An arginine sits on a helix at the heart of this site, its positive charge flanked by a proline and a valine, with an isoleucine in the adjoining loop. The target is an archaeal ArnR1-like winged helix-turn-helix domain-containing protein, and the binder is a nanobody.

Target sequence: MDEGFILANKFRRVIFDELVSGETDIKRIWKKNRMIPRVAQRIIDEFISGGIVEKKGNTYVFTEEGKKLVETIGK

Starting nanobody: QLQLVESGGGLVQAGGSLRLSCTASGSFDEAGWFRQGPGKEREFVASISRSGGSTYYVDSVKGRFTISRDNAKNTLYLQMNSLKSEDTAVYYCAAFQANDADMSDHWGKGTRVTVSS

Predicted starting complex, target first:
Amino acid sequence: MDEGFILANKFRRVIFDELVSGETDIKRIWKKNRMIPRVAQRIIDEFISGGIVEKKGNTYVFTEEGKKLVETIGK
Amino acid sequence: QLQLVESGGGLVQAGGSLRLSCTASGSFDEAGWFRQGPGKEREFVASISRSGGSTYYVDSVKGRFTISRDNAKNTLYLQMNSLKSEDTAVYYCAAFQANDADMSDHWGKGTRVTVSS
């Protein structure tokens, strides 16, 4: 998964930025950002399938590959 | 740009029913209803997939509200039964158009629902 995929869609950018800020709870994310829950979950699932996010218990966090991508987009 | 117009709001007594409609100027994908009560932030109420096969409701409305759609008419509905005073809000229709490059959201101007005791 590359930065172009994330930057091309505003909802992907929103979810990505929330995770960068330290938020790990998808429910807080879609409530705060006025997103339809199914849309938010679809994007999280894309990030998991793309190997940049993993589920740890009830939270979602960046993988090592995800952390590298954060550094790339942050530049 | 997709245009959305809500209708069906009004004054109703607690325990009563209302049916909201949202007519779009074109087709849409995921769609839902949000509401904003007095002094509160806009909150999610219910959503429905493009086919109508998947629905989701906030816990406070489960069993009382039913979301549906008629794709031939580009129309989204919210049937609200057993209304309570806490359901008083401006109700907003939201529709999303998704593709690989962009997922755009569109909002109506809202329709007011007032539930009196």

Every structure and every verdict on binding here comes from prediction, with nothing measured. Numbering is sequential along each chain and follows no antibody scheme.

That arginine is target R38. Binder E30 forms salt bridges with it and with target R42, while binder F34, F44 and Y56 together cover target W30, R34, I36 and P37. Binder F96, M103 and D105 gather around target F11. Each candidate is built from and compared with the reference, the best design so far, initially the starting nanobody.

We begin with E30Y, replacing the binder glutamate that pairs with both target arginines and lies against R38 and V39. Computed binding goes down sharply, and no reliable complex emerges. Tyrosine is neutral and bulkier, so it probably forfeits the charge pairing and crowds the helix as well.

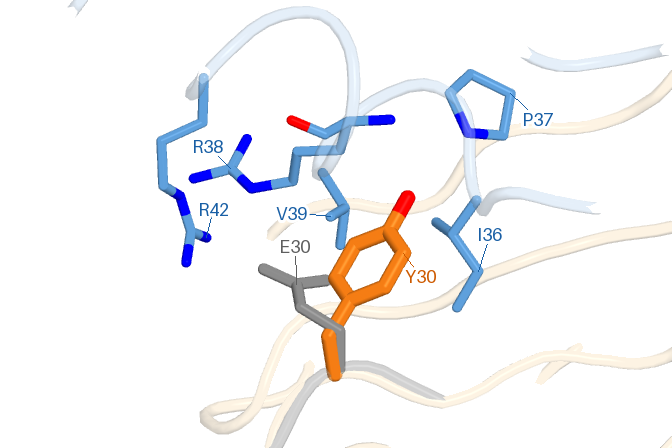
E30Y laid onto the reference pose, with the old side chain gray, the new one orange, and target residues including R38, V39 and R42 blue. The close-ups each come from a single predicted structure, whose polar contacts are dashed; the text follows the consensus of the predictions, so the two can differ.

S54R/D105E changes a binder serine that grazes target R38 and an aspartate that bridges to target K10 while touching F11. The candidate ranks lower, and its placement is uncertain. An arginine beside R38 could be repelled, or the longer acid could fit poorly; the pair does not separate these possibilities.

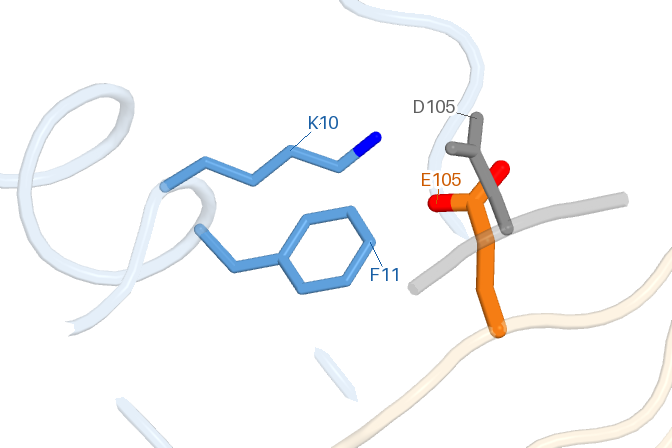
D105E with target K10 and F11.

In N99D/M103E, the binder asparagine has no consistent partner, whereas the methionine rests on target F11. The pair is predicted to weaken binding and yields no dependable pose. Trading a hydrophobic contact for a charge may be costly, though either new acid could be responsible.

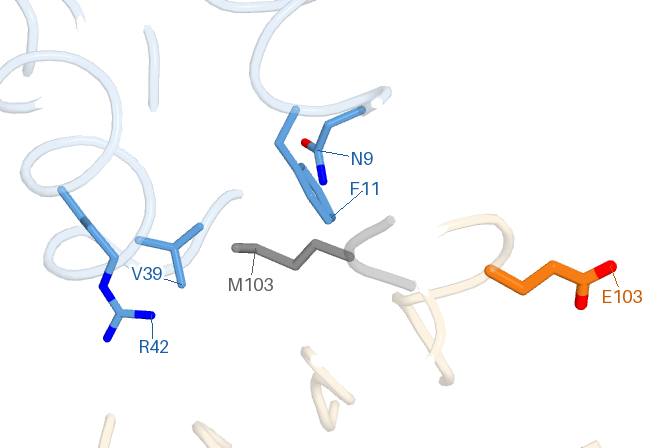
M103E overlaid on the reference pose near target N9, F11, V39 and R42.

S54E puts an acid in place of the binder serine at the edge of target R38. Computed binding stays about level. E54 forms a salt bridge with R38, and binder S49 also comes against that arginine, but the cost of stripping water from the charges may cancel the benefit. The reference keeps its serine.

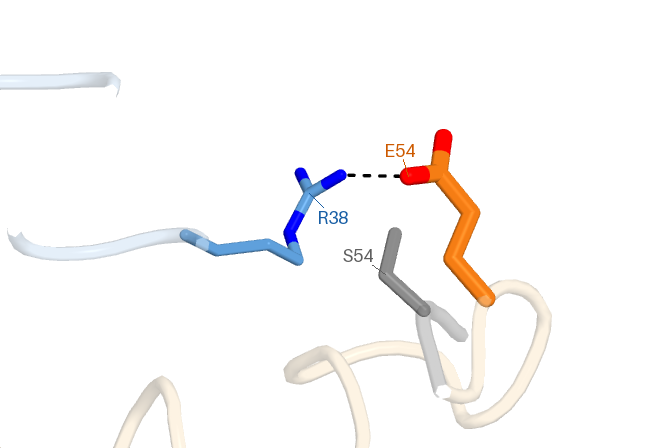
S54E beside target R38.

Next comes D102E/D105S. Binder D102 only brushes target A8 and N9, while D105 holds the salt bridge to K10. The ranking is essentially unchanged. E102 remains peripheral, and S105 keeps the F11 contact without the bridge, which suggests that this ion pair contributes little.

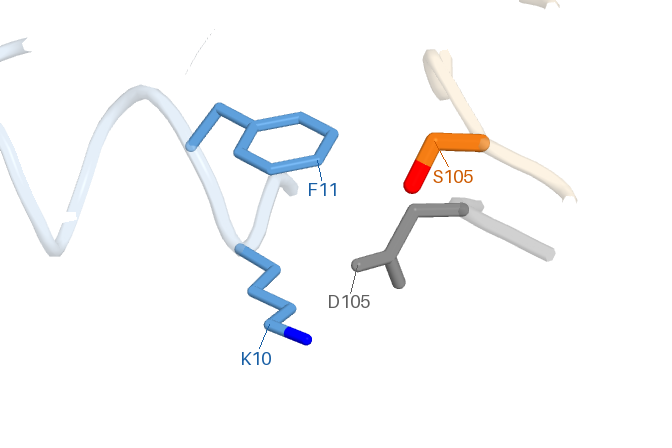
D105S alongside target K10 and F11.

F96K replaces the binder ring that lies against target F11 and I36. It is predicted to impair binding severely, and the nanobody cannot be placed with confidence. The likely difficulty is burying a charged amine among hydrophobic side chains that offer it no partner.

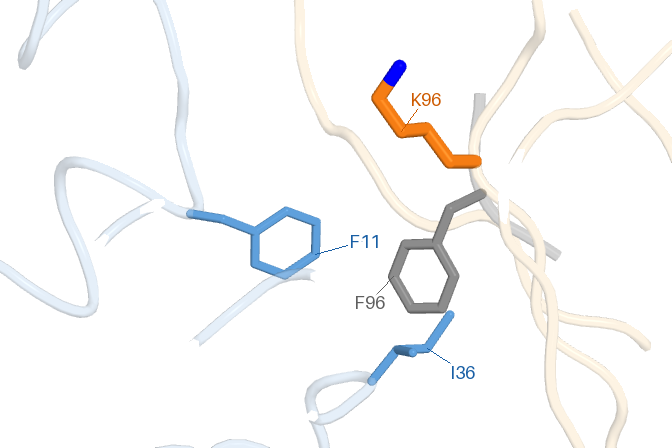
F96K with target F11 and I36.

Binder S47 makes only glancing contact with target I36, and S47R gives it a long, charged side chain. This candidate ranks far lower, without a trustworthy pose. There may be little room here, and target R38 puts a like charge nearby. A light contact does not guarantee free space.

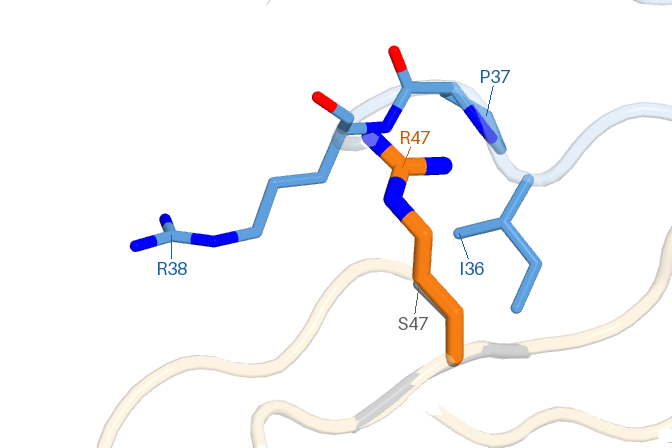
S47R superimposed on the reference pose by target I36, P37 and R38.

S104F enlarges another binder serine, this one just within reach of target F11. Predicted binding hardly moves. The phenylalanine makes no more than the same marginal contact, so its ring apparently adds little buried surface.

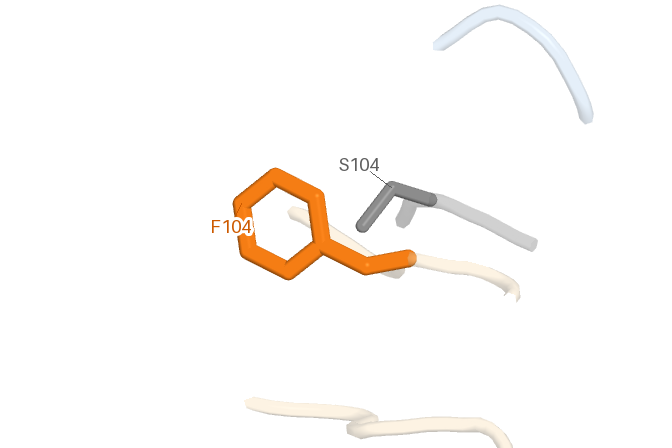
S104F, with no target residue near enough to draw.

S47T/S54L alters the binder serines that skim target I36 and R38, respectively. Computed binding goes down steeply, and no convincing arrangement is found. Even threonine's extra methyl might crowd position 47, or leucine might suit the edge of R38 poorly, but the slender original contacts do not explain so large a loss.

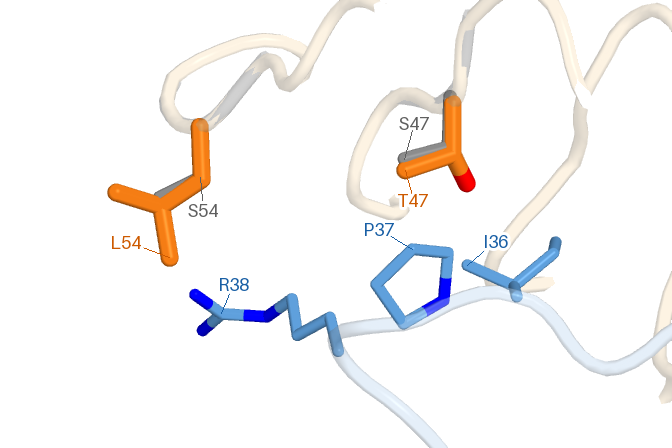
S47T/S54L laid onto the reference pose with target I36, P37 and R38.

D100T removes a binder charge that lightly touches target R12. The candidate ranks about level with the reference. Threonine finds no lasting partner, consistent with a position on the fringe of the interface.

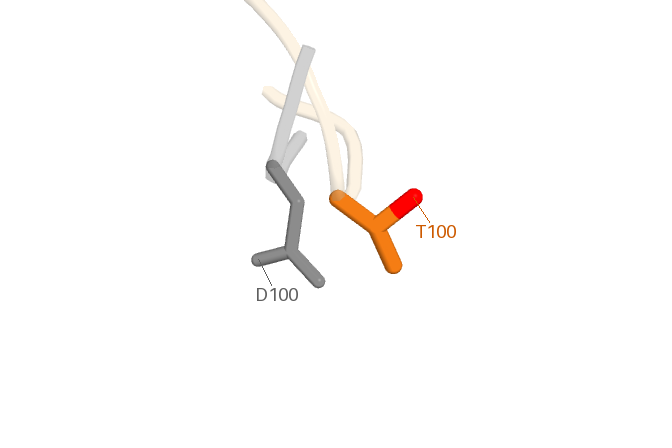
D100T, with the earlier binder laid onto the new pose and no target residue in drawing range.

A98W puts a large ring where the binder alanine has no regular contact. The replacement is predicted to strengthen binding, and this candidate becomes the reference. W98 lies against target V39 and R42, and binder S49 meets R38, although E30 loses its bridge to R42. Covering the valine and the arginine's long side chain plausibly outweighs that loss.

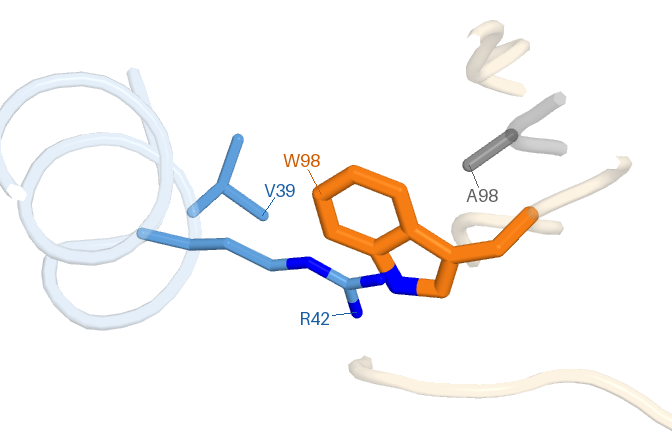
A98W with target V39 and R42.

In this reference, binder S47 rests against target I36 and D102 hydrogen-bonds to target N9. S47I/D102S changes both and ranks far lower, leaving the pose unresolved. The hydrogen bond may matter, but every candidate that enlarges residue 47 has fared badly, so crowding there is my stronger suspicion.

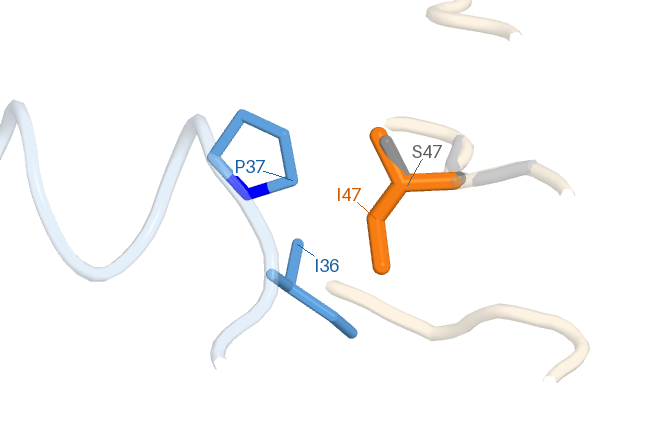
S47I overlaid on the reference pose beside target I36 and P37.

D105M exchanges the binder acid at target K10 and F11 for a flexible hydrophobic chain. Computed binding goes up, and M105 joins W98 in the reference. The methionine contacts target I36 instead, while binder F96 leaves I36 and A101 loses a backbone hydrogen bond to target R12. Nonpolar contact with the loop seems to be worth more than the salt bridge.

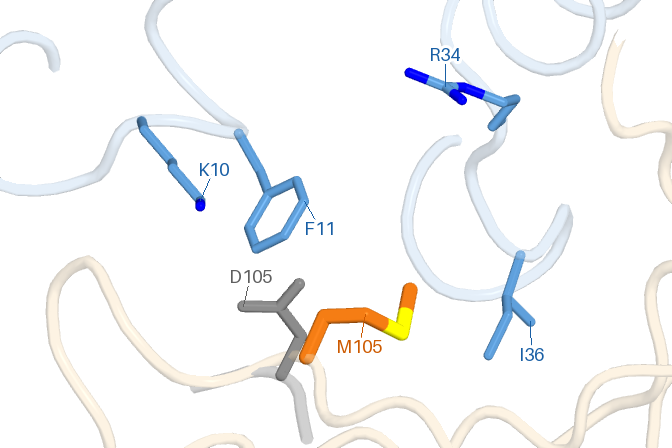
D105M among target K10, F11, R34 and I36.

W98A takes the binder tryptophan off target V39 and R42 again. Predicted binding is about the same, and the reference retains W98. Alanine has no steady contact, but binder E30 regains its bridge to R42, F96 returns to I36, and D102 makes a backbone hydrogen bond to N9. These may compensate, making the tryptophan's value dependent on the surrounding sequence.

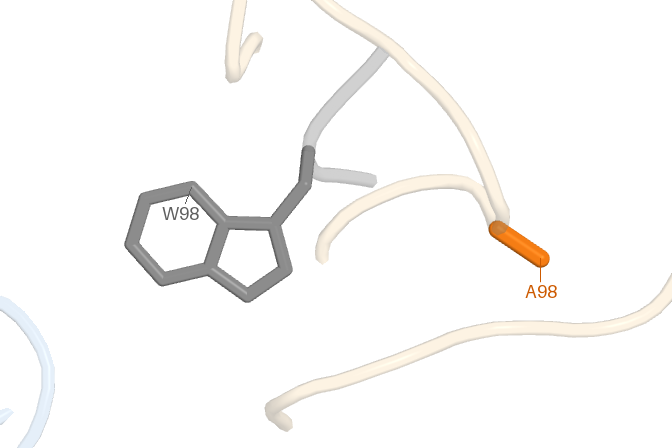
W98A, with the earlier binder superimposed on the new pose and no target residue close enough to show.

F96I/M103E replaces a binder ring now touching target F11 and V39, and a methionine that no longer has a stable contact. The pair is predicted to improve binding, and both replacements are carried forward. I96 keeps the same partners, while E103 only just reaches target K10. A compact branched chain may fit better, and the acid may suit the lysine's surroundings, but this comparison cannot divide the credit.

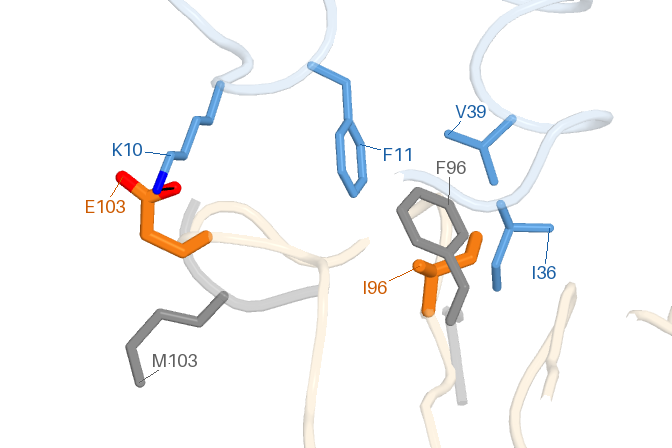
F96I/M103E with target K10, F11, I36 and V39.

A31R/I96N changes a binder alanine that grazes target I36, along with the isoleucine on F11 and V39. The candidate ranks lower. R31 still only skims I36, and N96 keeps V39 but loses F11. A polar amide probably suits this hydrophobic patch poorly, although the arginine may share the blame.

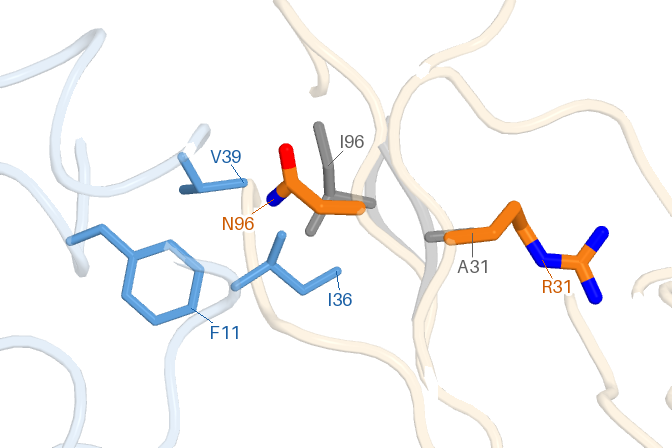
A31R/I96N near target F11, I36 and V39.

I96F swaps the binder isoleucine on target F11 and V39 back to phenylalanine, leaving E103 in place. Computed binding goes down, which isolates a preference for isoleucine in this background. The ring touches the same residues, so the contacts alone give no reason; a difference in shape is the likely one.

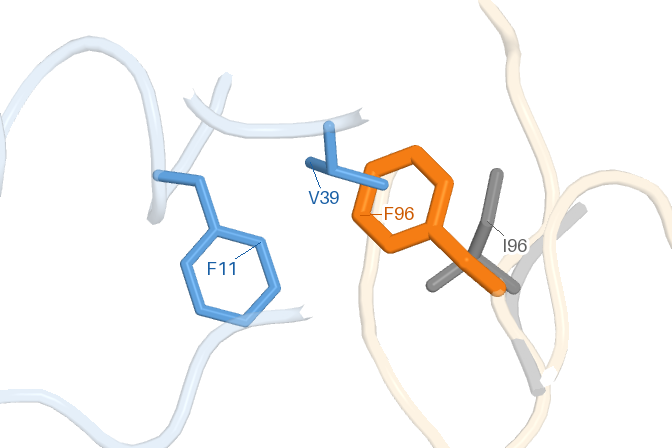
I96F beside target F11 and V39.

E30W replaces the binder glutamate that now lies against target I36, R38 and V39 and bridges to R38. It is predicted to weaken binding greatly, with no credible pose. As with tyrosine, a bulky neutral ring probably costs both charge pairing and fit.

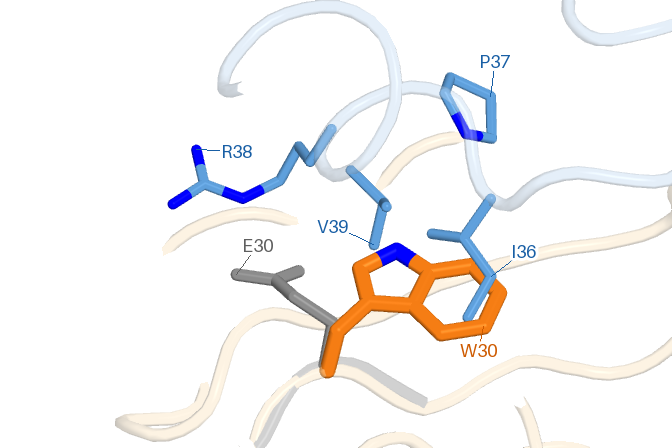
E30W laid onto the reference pose with target I36, P37, R38 and V39.

The best design overall carries F96I/A98W/M103E/D105M. It ranks far higher than the start, and its predicted interface is moderately confident.

Final nanobody: QLQLVESGGGLVQAGGSLRLSCTASGSFDEAGWFRQGPGKEREFVASISRSGGSTYYVDSVKGRFTISRDNAKNTLYLQMNSLKSEDTAVYYCAAIQWNDADESMHWGKGTRVTVSS

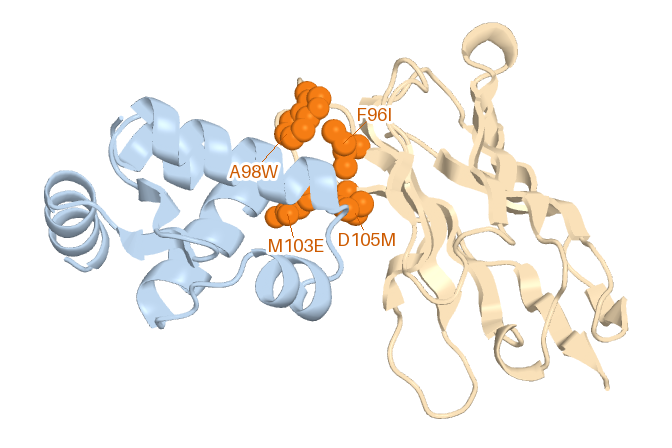
The whole final complex, with the target pale blue, the binder pale orange, and side chains that differ from the start as orange spheres.

The predictions favor a binder that answers target R38 with an acid and covers the hydrophobic surface of F11, I36 and V39. Glutamate at binder position 30 supplies the charge. Position 96 wants a hydrophobic side chain, with isoleucine preferred to phenylalanine in the final background, and methionine at 105 reaches target M35 and I36. Tryptophan at 98 covers target V39 and R42, though alanine does about as well once M105 is present. Binder F34, F44 and Y56 provide aromatic contacts with target W30, R34, I36 and P37, but are never varied, and the separate value of E103 is unresolved.

The models argue against aromatic rings at binder position 30, lysine and probably other polar residues at 96, and enlargement of S47, although only arginine is tested alone there. Replacements at the rim, such as S54E, D100T and S104F, leave predicted binding about where it was, even when one adds a salt bridge.